# Shaping a minibinder against a PepSY-like protein

The target was a putative PepSY-like beta-lactamase inhibitor from Flavobacteriaceae. Its site was a stretch of beta sheet and the neighbouring loops, rich in aromatic side chains and fringed with acidic ones.

Target sequence: MDKVPEAEDVLWTVENNIYQVDYFLSAKHTSSYFDEQGQWLETETEIAVDELPHKVLQTLRTKMGEYEILDIELVATRAGKILYEVDLEKDGKTYDILFDQEGKILRKKI

Starting binder, 70 residues: MRLIVRESNDGKIYSEKEQEILAKQLAEIIAQYIKKGYNKILIKSEFINKIPDILKFAQLVVKHIKKELQ

Predicted structure:
Amino acid sequence: MDKVPEAEDVLWTVENNIYQVDYFLSAKHTSSYFDEQGQWLETETEIAVDELPHKVLQTLRTKMGEYEILDIELVATRAGKILYEVDLEKDGKTYDILFDQEGKILRKKI
Amino acid sequence: MRLIVRESNDGKIYSEKEQEILAKQLAEIIAQYIKKGYNKILIKSEFINKIPDILKFAQLVVKHIKKELQ
């Protein structure tokens, strides 16, 4: 499998008529999604833990303090929402948690 | 495949016309690979730092891909 990405690499993925573009912007891995008409759907940007809203950090510390944070993405959607996707690990299992800006858990997936 | 465009380090961004030409060229390449059955196409895009609106540019590329696949 060919590897991604040096900063100059752009990876185009097409699946189910959705185009995903992976690139680096200001040293942050970024994924943007488009429909087949070219309409922008959402962008996911890798961010550092100190870039999370305070309320999201508070929820992580108080409810998930035993988990290791593997990855954090800021999700900007076409509807104008800003969400935060956090990948966690505990006991060899990975958890994908979606937060709104107020630290409310919207989705939990294993 | 390789679409390699050398960027100058003079800080200039690409004009809208230059972006249109690049988007068409990129779309032609991507469409050719899609027609061959590939769904992941890695492209070296040194010009990305000279494009002020990456989302607008990518949208343009996808629109041209659609035209190429028709």

The binder's residues 39 to 45 paired backbone to backbone with the target's Glu8 to Val14, while its third helix lay across the target's Trp12, Tyr19, Tyr23, Phe34 and Trp40. Every structure, and every judgment of whether binding rose, fell or held, came from computation rather than measurement. Each round mutated the best design so far, the incumbent.

## Around the target's Trp12

Round 1 put lysine in place of the binder's Ser45 and asparagine in place of Val61. The predicted verdict on binding: much worse. Ser45 had hydrogen-bonded through its backbone to the target's Glu8 and touched Val10, while Val61 had rested on Trp12. The variant found no reliable pose, and either mutation could have been responsible.

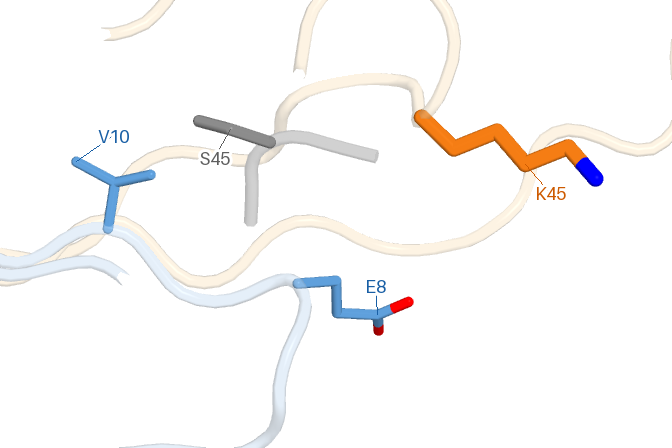
Lysine in place of Ser45 near the target's Glu8 and Val10, laid onto the earlier pose, with the old side chain gray, the new one orange and target residues blue. These views use one predicted model apiece and draw its polar contacts as dashes; the description keeps to bonds found in a majority of the models.

In round 2, leucine in place of Val62 made the binder less sticky in the model. Leucine met the same target residues as valine (Trp12, Tyr19, Phe34 and Gly38), but the binder's Lys66 lost Gln37. The longer side chain may have nudged the helix outward.

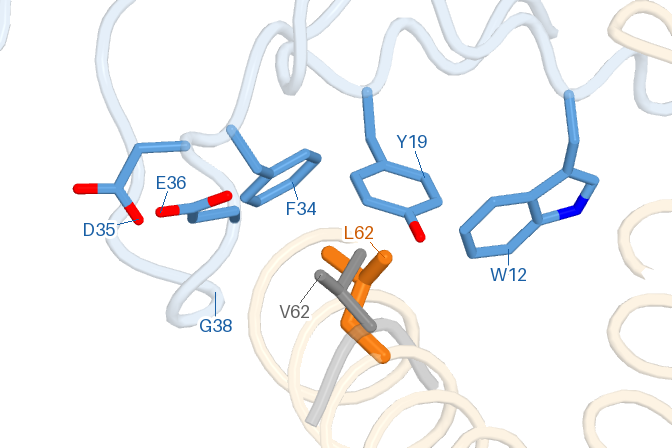
Leucine in place of Val62 among the target's Trp12, Tyr19, Phe34 and Gly38.

Round 3, with phenylalanine in place of Ile30 and tyrosine in place of Lys40, impaired predicted binding. Both rings reached further across the target, Phe30 adding Val14 to Trp12 and Tyr40 adding Glu15 to Thr13. However, the binder's Asn39 and Ser45 lost their backbone hydrogen bonds, suggesting that the extra packing came at the expense of strand pairing.

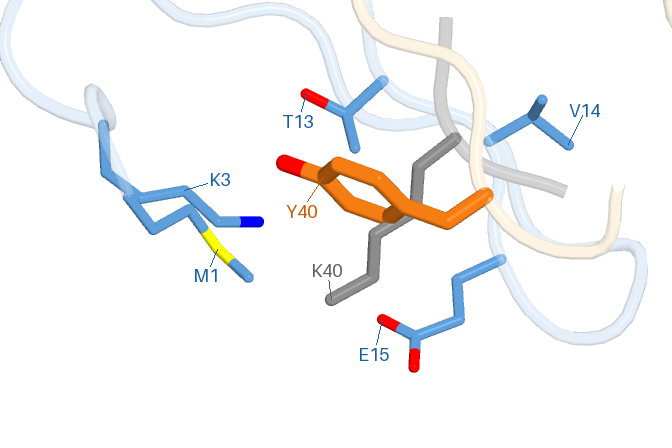
Tyrosine in place of Lys40 near the target's Thr13 and Glu15, with the old binder laid onto the new pose.

## The third helix and the paired strand

Following round 4's mutation, valine in place of Ile54, the complex showed essentially unchanged predicted binding. Valine still leaned on the target's Tyr23, so isoleucine's extra carbon appeared dispensable. The incumbent stayed.

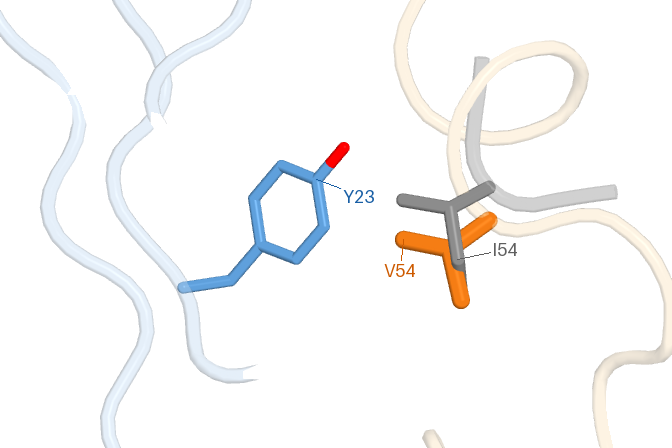
Valine in place of Ile54 beside the target's Tyr23.

The round 5 variant, with valine in place of Ile43, was predicted to bind about as strongly as the incumbent and was not kept. The backbone hydrogen bond to the target's Val10 survived, as one might expect when one strand-friendly, branched residue replaces another.

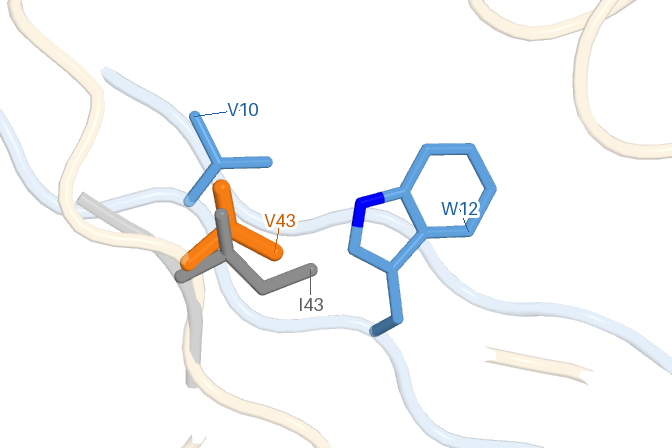
Valine in place of Ile43 near the target's Val10 and Trp12.

For lysine in place of Val62, in round 6, the computed verdict was far weaker binding. No dependable pose emerged. Valine had nestled among the target's Trp12, Tyr19 and Phe34, where a long, charged side chain would probably be cramped and cut off from water.

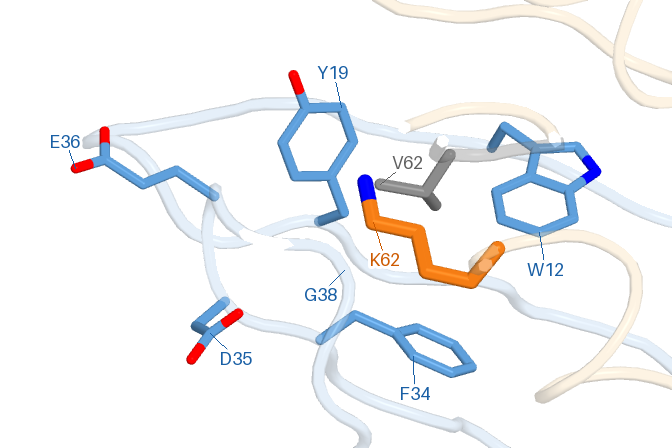
Lysine in place of Val62 with the target's Trp12, Tyr19, Phe34 and Gly38.

In round 7, methionine in place of Asn39 and histidine in place of Ile43 left the modelled binder far less sticky. The original residues had made backbone hydrogen bonds to the target's Val14 and Val10, respectively. The variant had no convincing pose, and the two mutations' effects could not be separated.

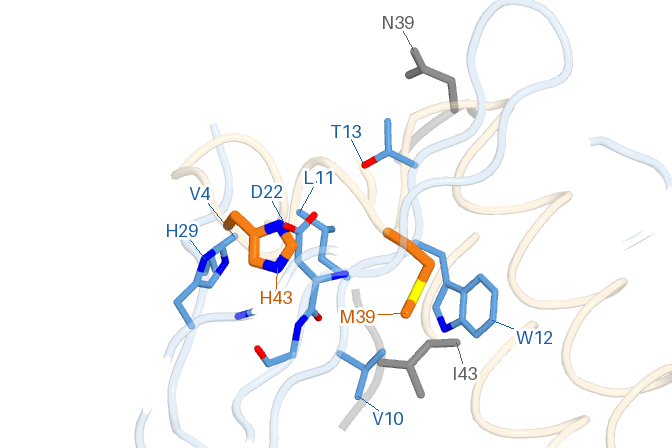
Methionine in place of Asn39 and histidine in place of Ile43, laid onto the earlier pose, with target residues including Val10, Trp12 and Thr13.

Round 8 tried leucine in place of Val61, which severely impaired predicted binding. Valine's contact with the target's Trp12 gave way to an uncertain pose. Both residues are hydrophobic, so size or shape was the likely problem.

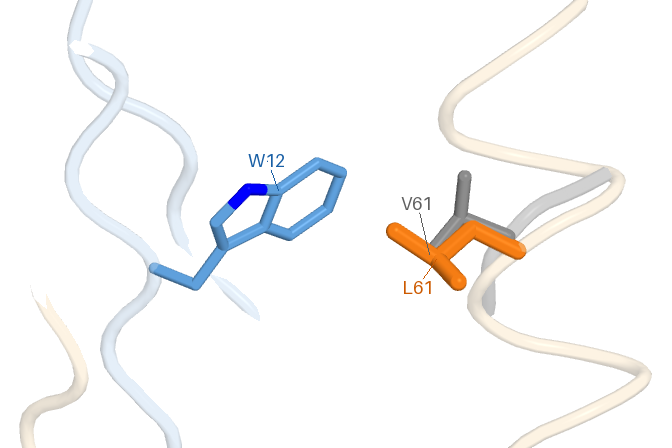
Leucine in place of Val61 beside the target's Trp12.

After round 9 put serine in place of Val62 and leucine in place of Lys63, predicted binding fell sharply, and no pose was trustworthy. Lys63 had only grazed the target's Gln37 and Gly38. Losing valine's nonpolar fit among the aromatic rings seemed the likelier cause, though serine was never tested alone.

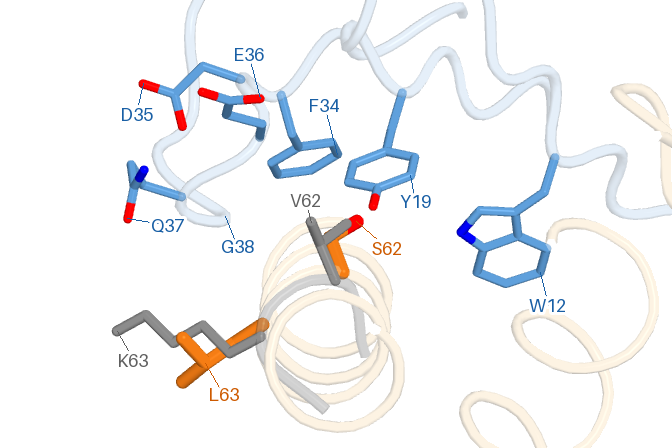
Serine in place of Val62 and leucine in place of Lys63 near the target's Trp12, Tyr19, Phe34, Gln37 and Gly38.

With valine in place of Ile41, the round 10 variant was expected to bind less strongly than the incumbent. Its backbone hydrogen bond to the target's Trp12 remained, so the contacts did not explain the loss.

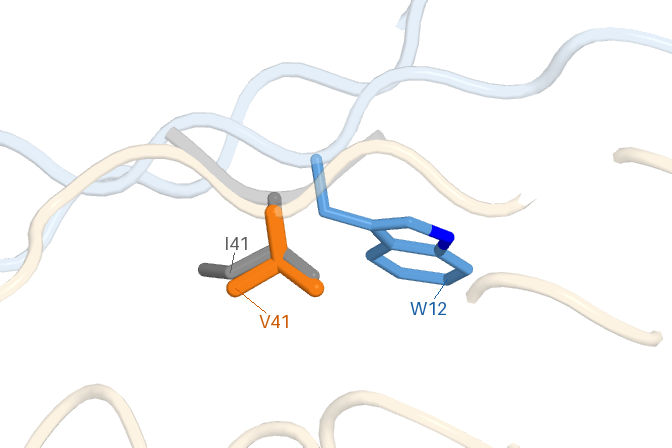
Valine in place of Ile41 beside the target's Trp12.

Round 11 put leucine in place of Asn39 and phenylalanine in place of Val62. The modelled verdict: much poorer binding. Asn39 had bonded to the backbone of the target's Val14, and Val62 had sat in the aromatic pocket, but the variant lacked a credible pose. An oversized ring would fit the earlier results at 62, although position 39 may have contributed.

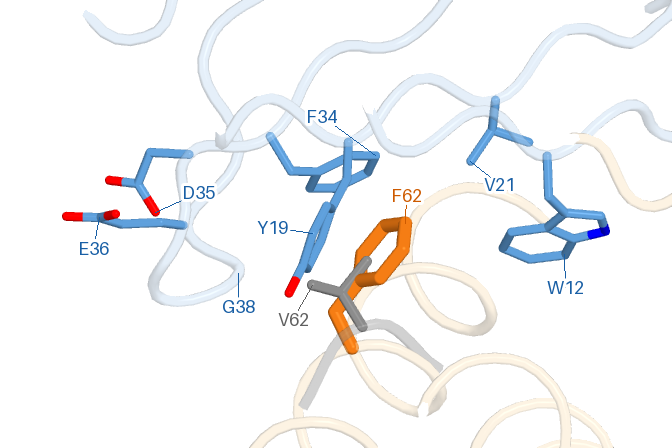
Phenylalanine in place of Val62 among the target's Trp12, Tyr19, Val21 and Phe34.

In round 12, valine in place of Ile41 and valine in place of Leu69 rendered the binder less sticky by prediction. Position 41 kept its backbone bond to the target's Trp12, while 69 lost a faint touch on Tyr19. Val41 alone had already done worse, so the second mutation's role was unclear.

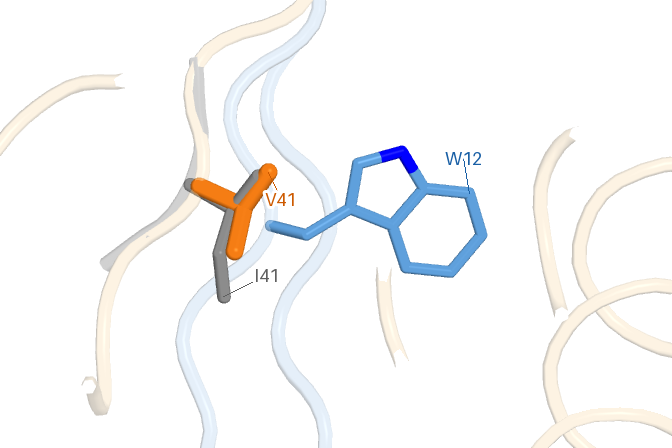
Valine in place of Ile41 next to the target's Trp12.

Lysine in place of Ile43, in round 13, greatly impaired computed binding. The backbone hydrogen bond to the target's Val10 dwindled to a glancing contact, and the binder's Leu42 came away from Asp9. Since valine had been tolerated here, the strand probably needed a nonpolar side chain to stay seated.

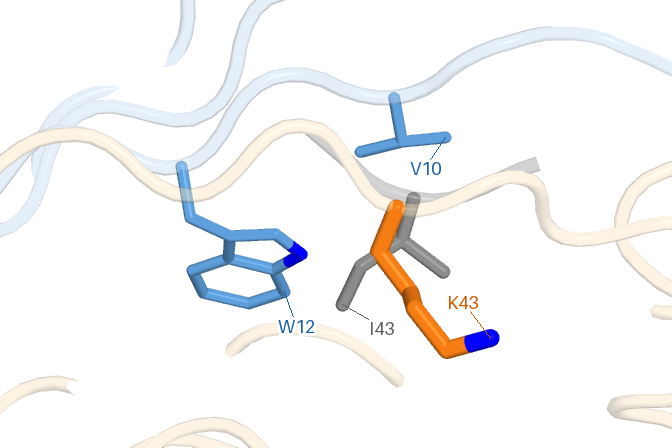
Lysine in place of Ile43 near the target's Val10 and Trp12.

## The face around the target's Phe34

Following round 14's isoleucine in place of Leu55, the complex showed improved predicted binding. Leucine had packed against the target's Trp40; isoleucine kept that contact and added Phe34 and Thr43. Branching nearer the backbone apparently suited this patch, with no change in size. This variant became the incumbent.

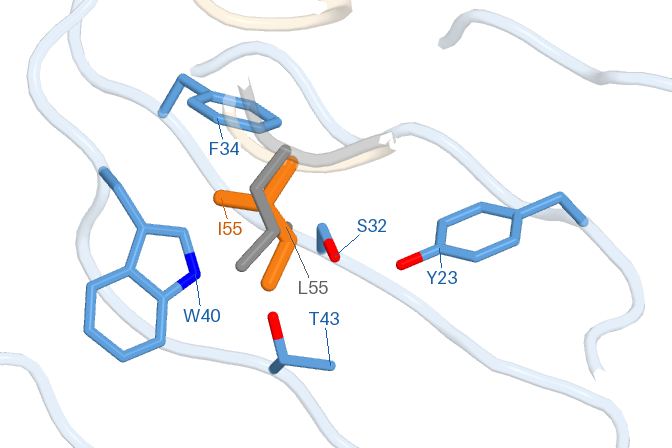
Isoleucine in place of Leu55 with the target's Phe34, Trp40 and Thr43.

The round 15 variant, with lysine in place of Ala58, was predicted to bind far less strongly than the new incumbent. Alanine had sat against the target's Phe34, whereas lysine also reached Trp12, Val21 and Tyr23. Meanwhile, the binder's Ile34, Ser45 and Ile48 lost packing on the target's Val14, Val10 and Tyr23, respectively. A bulky charge in this oily spot probably shifted the binder.

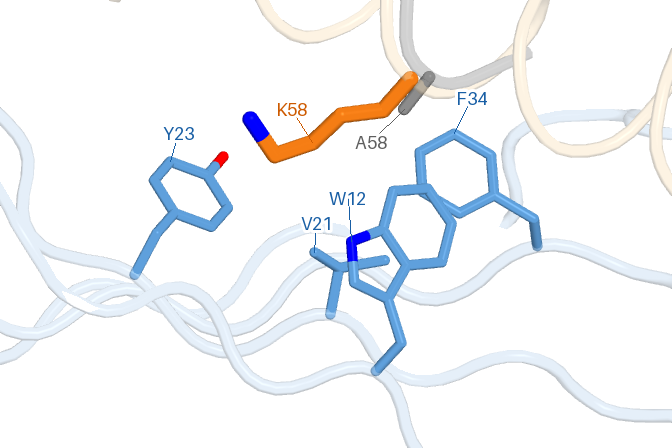
Lysine in place of Ala58 among the target's Trp12, Val21, Tyr23 and Phe34.

## Along the strand and across the sheet

Round 16 put leucine in place of Ile43 and alanine in place of Gln59. The predicted verdict: better binding. Leu43 preserved the backbone bond to the target's Val10. Ala59 stayed on Phe34 but gave up glutamine's packing on Trp40 and its hydrogen bond to the Gly38 backbone. The binder's Val62 gained the target's Glu36, and Lys63 settled on Gly38, perhaps because the helix could sit closer. Neither mutation could be credited alone, and both joined Ile55 in the incumbent.

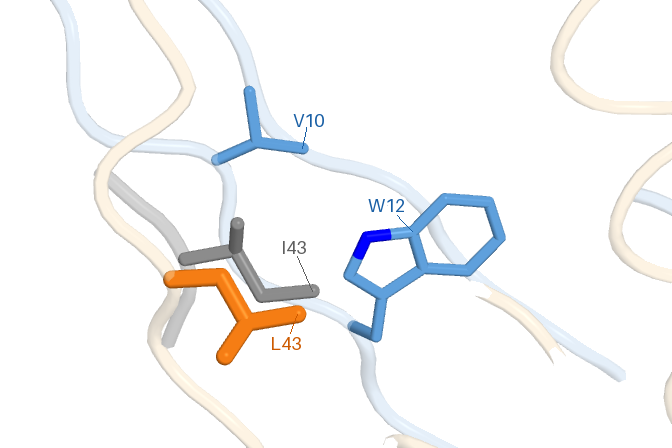
Leucine in place of Ile43 near the target's Val10 and Trp12.

In round 17, arginine in place of Asn39 and tyrosine in place of Leu42 made the binder less sticky in the model. Arg39 kept the backbone bond to the target's Val14 but lost the packing there, and Tyr42 lay on Leu11 as leucine had. Gains elsewhere, including the binder's Leu43 and Val62 against the target's Trp12, left the decline largely unexplained.

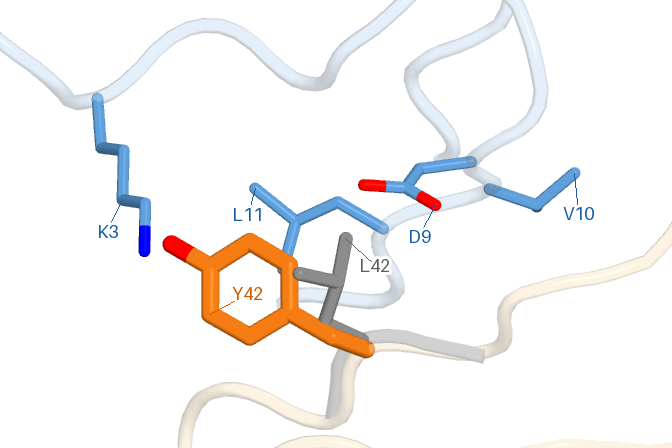
Tyrosine in place of Leu42 near the target's Lys3, Asp9, Val10 and Leu11.

## The whole interface

The best design came from round 16 and carried Leu43, Ile55 and Ala59. It had a confidently modelled interface and was predicted to bind far better than the starting design.

Final binder: MRLIVRESNDGKIYSEKEQEILAKQLAEIIAQYIKKGYNKILLKSEFINKIPDIIKFAALVVKHIKKELQ

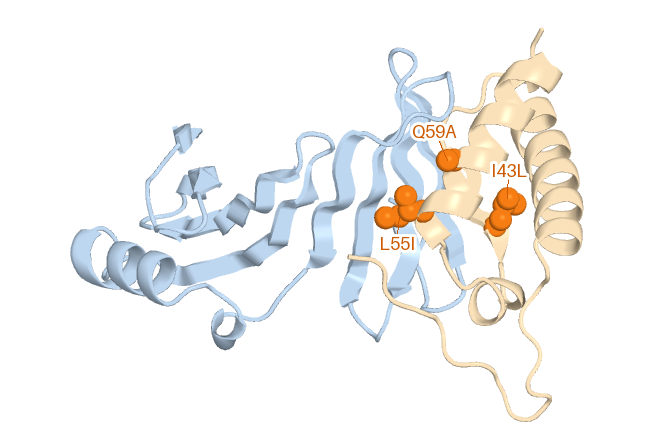
The final complex, with the target pale blue, the binder pale orange and side chains that differ from the start as orange spheres.

The predictions favored intact backbone pairing between the binder's positions 39, 41, 43 and 45 and the target's Val14, Trp12, Val10 and Glu8. Along that strand, they preferred isoleucine to valine at 41, and an aliphatic side chain at 43. Every variant replacing Asn39 did worse, though each carried a second mutation.

On the third helix, they favored compact nonpolar residues against the target's aromatic face: isoleucine or valine at 54, isoleucine at 55, alanine at 58, and valine at 61 and 62. Alanine at 59 did well in the company of Leu43. They disfavored lysine at 43, 58 or 62, even leucine's modest extra bulk at 61 or 62, and added packing that came with a loss of strand pairing.